# Side-chain replacements in a nanobody directed at a DUF3224 protein

The binder covered a stretch of β-strands and adjoining loops on a DUF3224 domain-containing protein from Alteromonas. Methionine, valine and leucine side chains lay along these strands among polar residues, and one bordering loop was rich in aspartate.

Target sequence: MKKIVGEFDVELNPVEPTFMADDDNTVNRMTISKTYKGELSASGKGEMLSVVTPVQGSAGYVAMEIIKGSVEGKTGAFVVQHSGIMGPSGEALNIPIIPNSGSGELSGIVGSMQIKVNNGKHYYELEYGLQEPD

Starting nanobody: QVQLQESGGGLVQAGGSLRLSCKASGINIRLSVMTWYRQAPGKERELVALITPGGYTRTVDSVKGRFTISRDNVQNTVYLEMNNLKPEDTAVYYCNALDFPDFKSYWGQGTQVTVSS

Folding the sequences together gives this model.
Amino acid sequence: MKKIVGEFDVELNPVEPTFMADDDNTVNRMTISKTYKGELSASGKGEMLSVVTPVQGSAGYVAMEIIKGSVEGKTGAFVVQHSGIMGPSGEALNIPIIPNSGSGELSGIVGSMQIKVNNGKHYYELEYGLQEPD
Amino acid sequence: QVQLQESGGGLVQAGGSLRLSCKASGINIRLSVMTWYRQAPGKERELVALITPGGYTRTVDSVKGRFTISRDNVQNTVYLEMNNLKPEDTAVYYCNALDFPDFKSYWGQGTQVTVSS
């Protein structure tokens, strides 16, 4: 498994959710557009669906994001799934690569991504490998 | 650095009005769920009103018809217009931002609202 790091720019655009909660929970939906820079040089496109609860700091979201471009010079595409939970004891965010979603030179890509924010800038860490069929 | 700065609290007589402001820096409130909370002495912090990135608003039943949340995305500021204030509205009011690009929650320091009878 290799680990690459870099910056990304993100644009989110609110869209109307297709359902609402009947209680104090609040549903949000947004489109995702990202530009990854550095060793991952790619565009990301997807959507997120989230729920914010009435309890402070309590929320969750899921997203699907298709990433297309290059990873250390290998060109192709792959898909990541986001699962995020924010609660009283902290936050957990998992962004695995969906198995078998790789195409082109990224066929067989496996791994996961982490996102960090520092001083208003967004950073990725992509840990990945290329699996070969037996 | 993300910073949320509340203002507009103070002492007001029952039946009066106040407008709270929460100016944000370091995030774009257009992409956040902005929430006002309040905490009265001896009570748990409770949600008062929220506004979503899409512009959907919600207020709790105890302040329905009296409080209105709004925002100005250009000034990066969220507001709580409070009318017909009652002594039971006395609390410290907190601004919260759940920011989707950061996937983090941020808090202001709070502003005291005191409603005298």

Residues were numbered sequentially along each chain, without an antibody numbering scheme. All structures were modelled, and every effect on binding was a prediction rather than a measurement. Each mutant was built from and compared with the template, the best design up to that point.

## CDR3 and CDR2 on the strands and neighbouring loops

Together, F100A and D102L were predicted to leave the binder holding the target less tightly. In CDR3, F100 had rested on target N28, M30, M48 and S50, while D102 touched target V117 and hydrogen-bonded to H122. The mutant could not be placed reliably. Losing the aromatic ring was a plausible cause, but the two effects could not be separated.

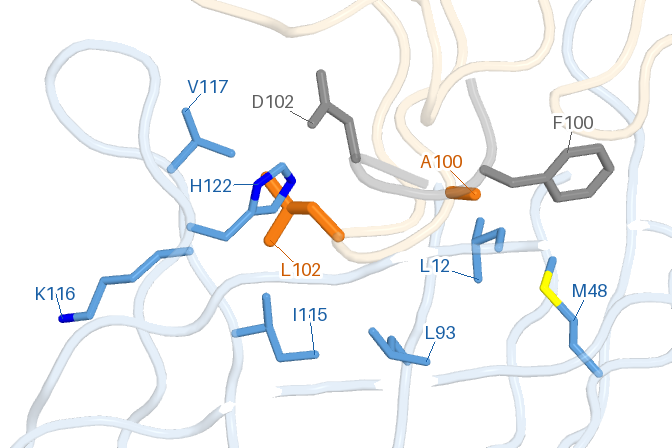
F100A and D102L near target L12, M48, V117 and H122, with old side chains in gray, new ones in orange and target residues in blue. Throughout, dashed lines are the polar contacts of just the one model drawn; a bond that most other predictions lack is treated as absent in the text.

With R58T in the sequence, computed affinity was about the same. The CDR2 arginine had hydrogen-bonded to target T26 and the backbone of D24 and N25, whereas threonine made no lasting contact. Those bonds apparently added little in this template, perhaps because water could replace them.

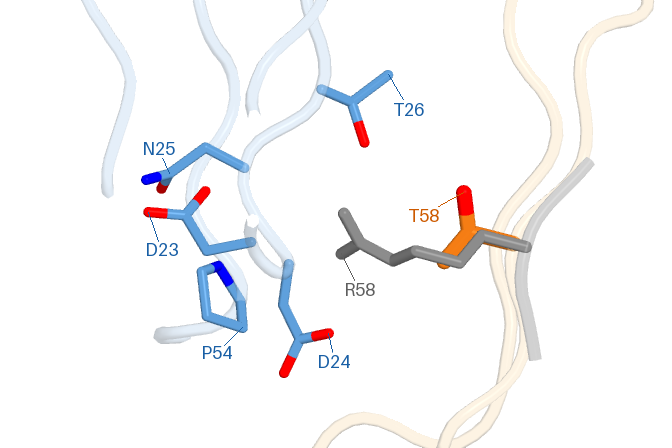
R58T beside target D24, N25 and T26.

Against the target, P53W made for a worse predicted binder. The CDR2 proline had fitted against target P14 and M30, and tryptophan yielded no dependable model of the complex. Its large ring may have crowded the site, or the loop may have needed proline's rigidity.

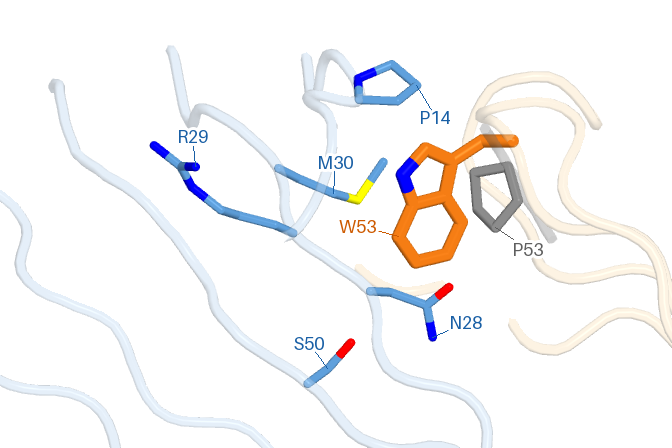
P53W near target P14, N28 and M30.

Y56R was expected to leave the binder holding the target more tightly, and became part of the template. Tyrosine had lain against target M20 and T26; arginine instead hydrogen-bonded to target N28 and the V27 backbone. A long, flexible donor seemed to suit these polar groups. Elsewhere, binder F103 gained contact with target G60, and binder R58 lost its bond to target N25.

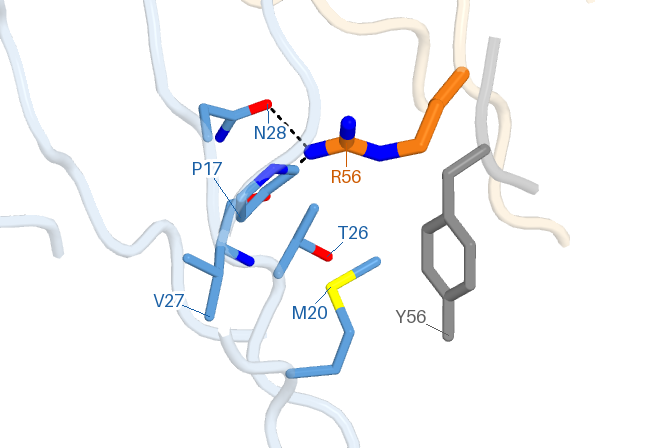
Y56R among target M20, T26, V27 and N28.

Once K104H was introduced, predicted affinity was essentially unchanged. The CDR3 lysine had only grazed target M86 and E91, and histidine only grazed M86, so neither appeared to contribute much. Lysine was kept.

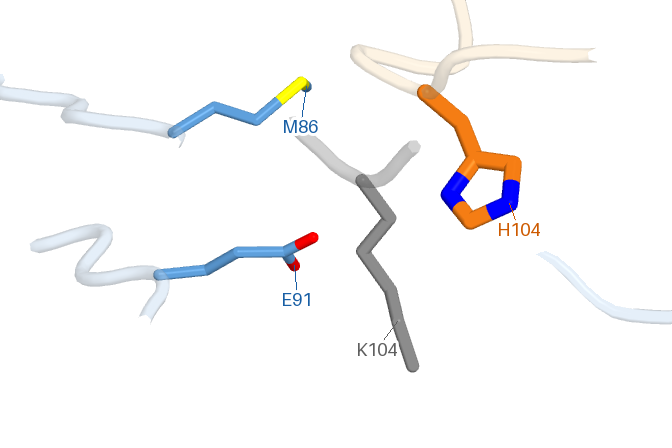
K104H near target M86 and E91.

G54V made for a better binder in the models and was carried forward. Glycine had scarcely reached target P14, whereas valine settled against P14 and V15, probably filling unused nonpolar space beside CDR2. Binder R56 also formed a salt bridge with target E16, and binder L98 reached target A59.

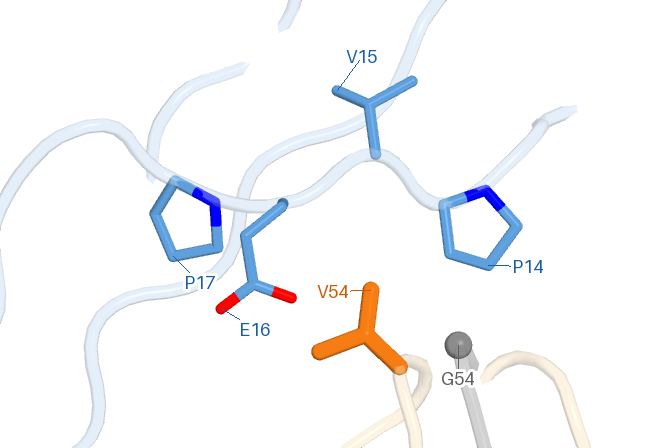
G54V beside target P14, V15 and E16.

P53E was predicted to leave the binder holding the target far less tightly. Glutamate kept the contact with target M30 but lost P14, as did binder L31, and new CDR3 contacts evidently did not compensate. A charge was probably ill suited to this nonpolar site. Together with the tryptophan result, this suggested a preference for compact, rigid proline.

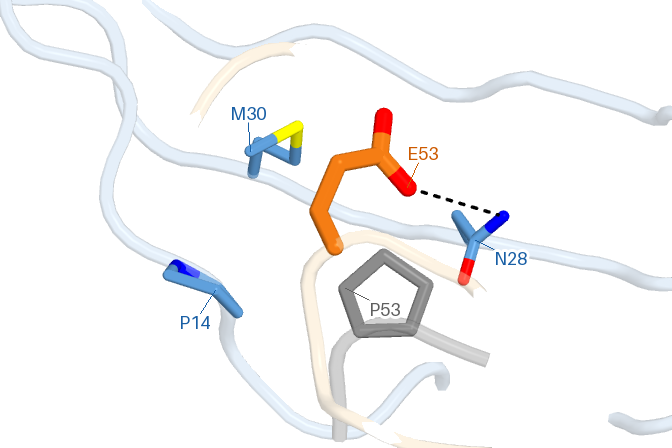
P53E near target P14, N28 and M30.

With T52S and K104P in the sequence, computed affinity was much lower. Binder T52 had pressed on target T26, which serine merely brushed. In this template, binder K104 hydrogen-bonded to the target V117 backbone; proline made no stable contact, and binder P101 lost its bond to target H122. Proline may have distorted CDR3, although neither replacement was tested alone.

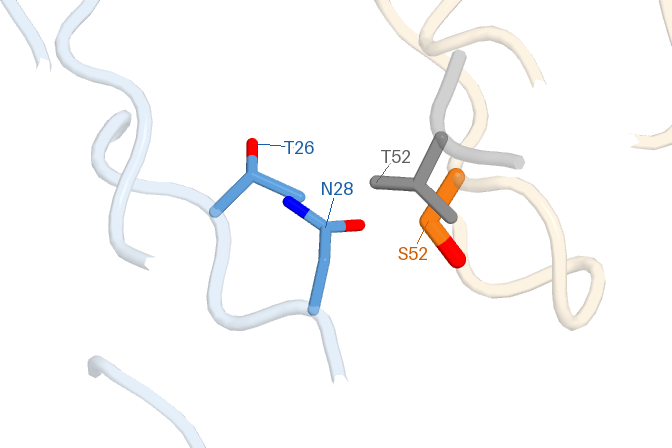
T52S beside target T26 and N28.

## The base of CDR3 and its aromatic residues

Against the target, S105D made for a better predicted binder, and it entered the template. Serine had only skimmed target G57 and M86. Aspartate lay against target Q56 and hydrogen-bonded to the G57 backbone, plausibly anchoring the base of CDR3. Other contacts shifted as well: binder R30 bonded to the target L12 backbone, and binder L47 moved from target P54 to D24.

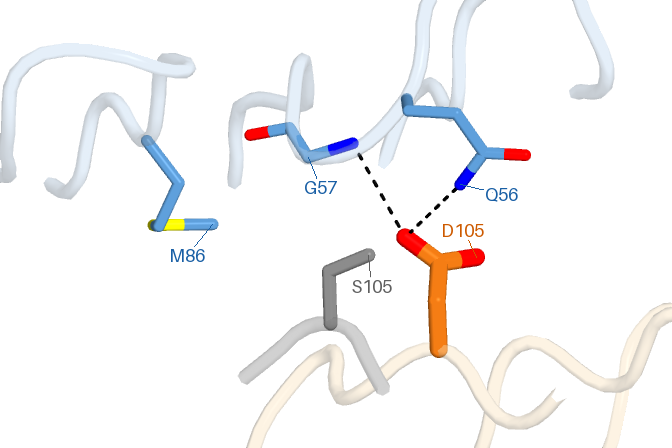
S105D near target Q56, G57 and M86.

F100L was expected to leave the binder holding the target much less tightly. Phenylalanine had spanned target N28, M30, M48 and V52, but leucine reached only N28 and M30. Hydrophobicity alone thus seemed insufficient, and the breadth of the ring was probably needed to cover this patch.

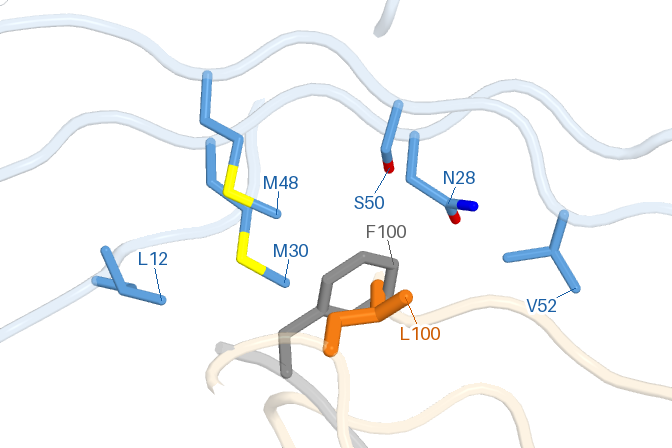
F100L among target N28, M30, M48 and V52.

Once F100L and F103M were combined, predicted affinity was again far lower. Binder L100 lost the same contacts as before. Binder F103 had covered target M48, S50, V52, A59, Y61 and M86, of which methionine retained only A59 and M86. Because F100L alone had produced a large drop, the share due to F103M was unclear.

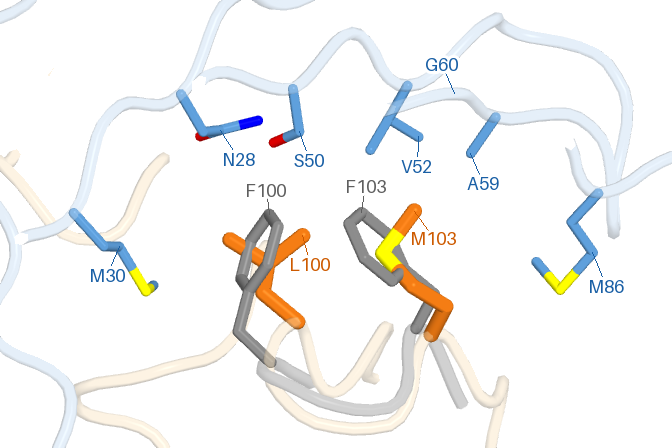
F100L and F103M near target N28, M30, V52, A59 and M86.

On its own, F103M made for a worse binder in the models, though by less than F100L. Of the broad surface beneath the phenylalanine, methionine touched only target Y61. A flexible, narrow chain was apparently a poor substitute for a flat ring.

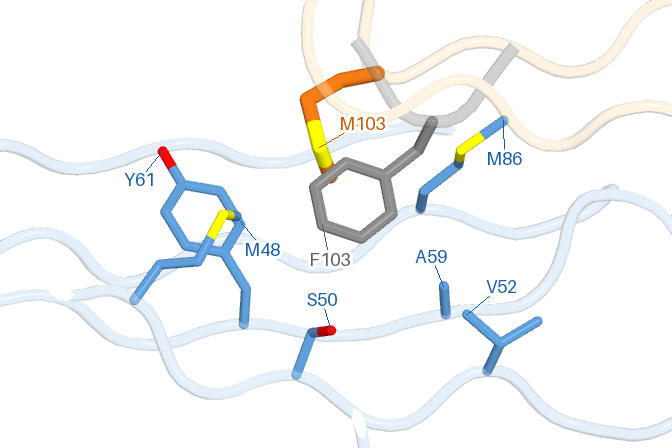
F103M among target M48, V52, A59, Y61 and M86.

L98F and F103M together were predicted to leave the binder holding the target about as tightly, and the pair was not adopted. Binder M103 reached only target Y61 and M86, but binder F98 extended the leucine's contact with target V52 to include A59. Comparison with F103M alone suggested that the new ring made up for the lost one.

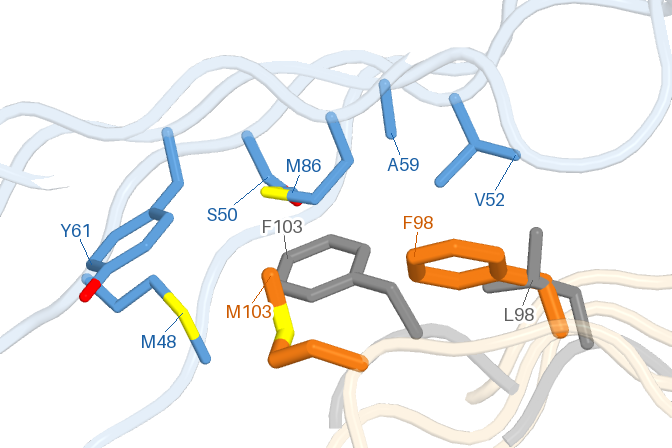
L98F and F103M near target V52, A59, Y61 and M86.

## CDR1, CDR2 and the CDR3 tip

With L31Y in the sequence, computed affinity was much lower. The CDR1 leucine had sat against target L12 and P14, and tyrosine kept only L12. In the framework, binder Y37 lost its bond to the target P54 backbone and binder L47 left target D24. The bulkier ring may therefore have nudged the whole nanobody out of position.

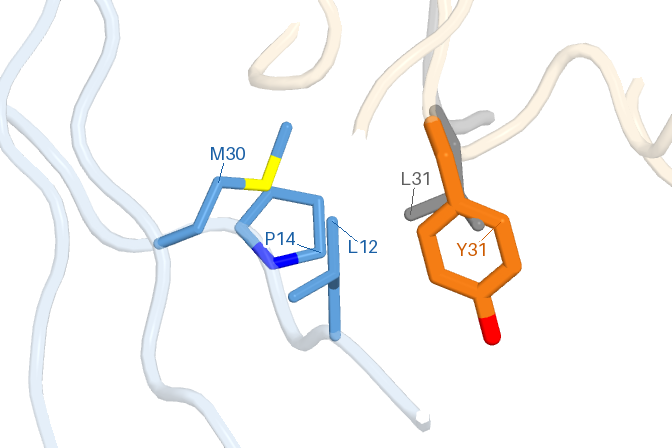
L31Y near target L12, P14 and M30.

Against the target, L50H with L98F made for a better predicted binder, and both were retained. Binder L50 had touched target T26; histidine added D24, a reasonable neighbour for a polar ring. Binder F98 again covered target V52 and A59, now alongside F103. Meanwhile, binder P101 regained its backbone bond to target H122, and binder D102 lost its own bond there. The earlier compensation pointed to a benefit from L98F, but the contribution of L50H was not isolated.

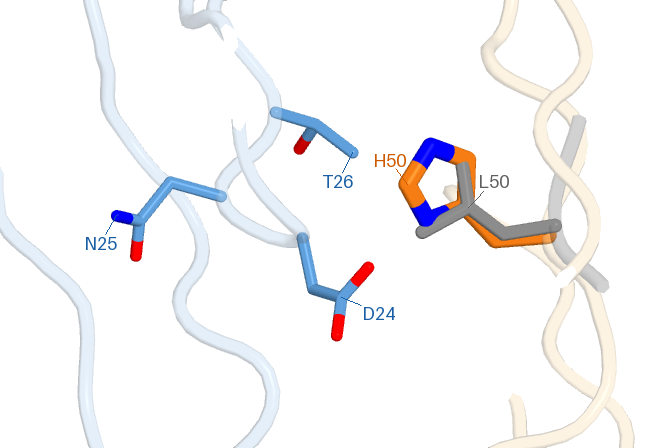
L50H beside target D24, N25 and T26.

T52A and R58L were expected to leave the binder holding the target less tightly. Alanine gave up the threonine's contact with target T26. By this stage, binder R58 formed a salt bridge with target D24 and hydrogen bonds to the D22 and D23 backbone, whereas leucine only leaned on D24. Either loss could have mattered, and the earlier tolerance of R58T cautioned against blaming the loss of arginine alone.

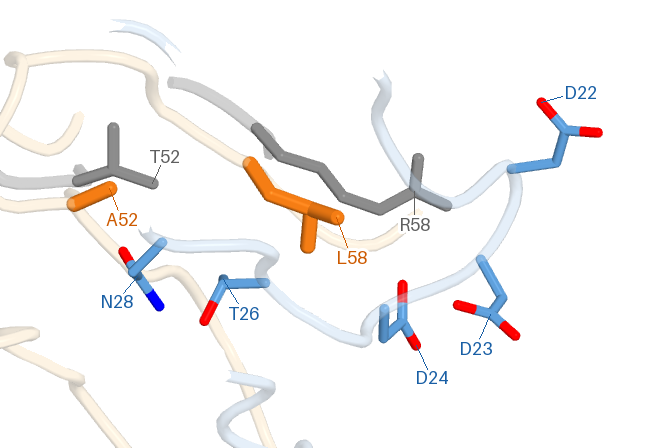
T52A and R58L near target D22, D23, D24 and T26.

Once D102L was introduced alone, predicted affinity was about the same, and aspartate was kept. Both side chains only brushed target V117 and G120, and the aspartate's bond to target H122 was already absent. This was consistent with F100A having driven the earlier paired result, although the template had since changed.

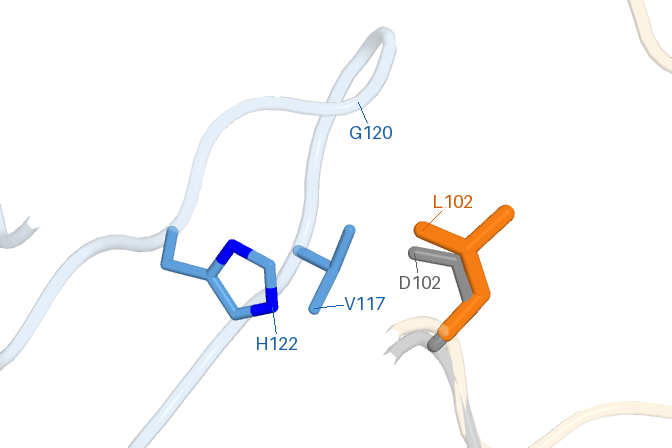
D102L near target V117, G120 and H122.

P101K made for an essentially unchanged binder in the models and was not adopted. Proline had touched target L12, whereas lysine lay against target V10 and H122. Both kept the backbone hydrogen bond to H122, so the side chains probably traded comparable contacts.

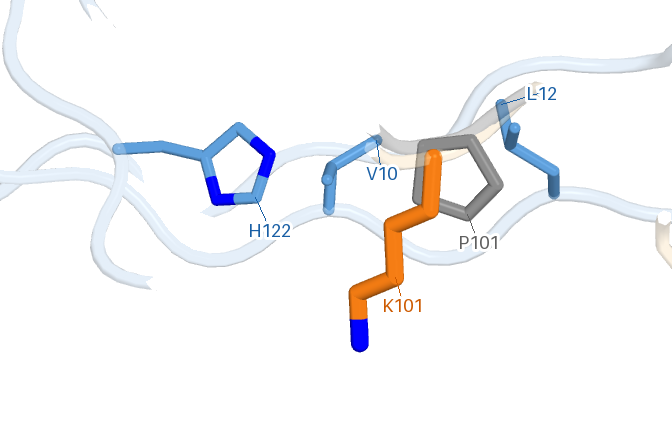
P101K near target V10, L12 and H122.

## The resulting interface

The best design carried L50H, G54V, Y56R, L98F and S105D. Its interface was modelled with confidence, and it was predicted to bind far better than the starting nanobody.

Best design: QVQLQESGGGLVQAGGSLRLSCKASGINIRLSVMTWYRQAPGKERELVAHITPVGRTRTVDSVKGRFTISRDNVQNTVYLEMNNLKPEDTAVYYCNAFDFPDFKDYWGQGTQVTVSS

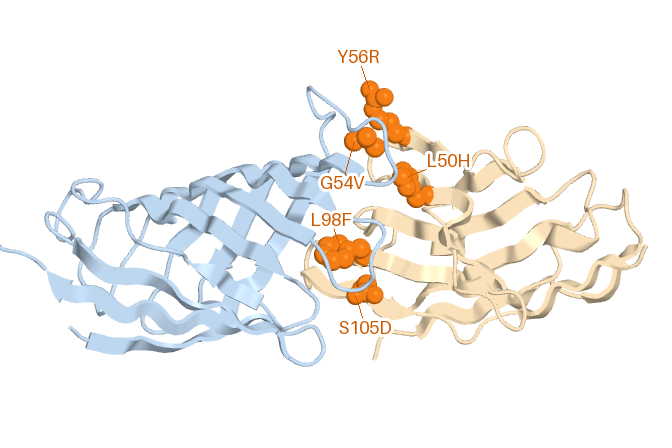
The final complex, with the target in pale blue, the binder in pale orange and side chains that differ from the start as orange spheres.

The predictions favored broad aromatic side chains in CDR3: F100 over target N28, M30 and V52, F103 over target M48, A59, Y61 and M86, and probably F98 over target V52 and A59. Around target P14, they favored modestly sized nonpolar residues, namely binder L31, P53 and V54.

At the polar margins, the models preferred binder R56 near target E16 and binder D105 against target Q56 and G57. Binder H50, T52 and R58 lined the target's D22 to T26 segment, although their individual value remained uncertain. Binder positions 101, 102 and 104 tolerated lysine, leucine and histidine, respectively.

The predictions argued against replacing either original CDR3 phenylalanine with a nonaromatic residue, against tyrosine at binder position 31, and against bulk or negative charge at binder position 53. Shortening binder T52 and placing proline at binder position 104 also warranted caution, though both were tested only in combinations.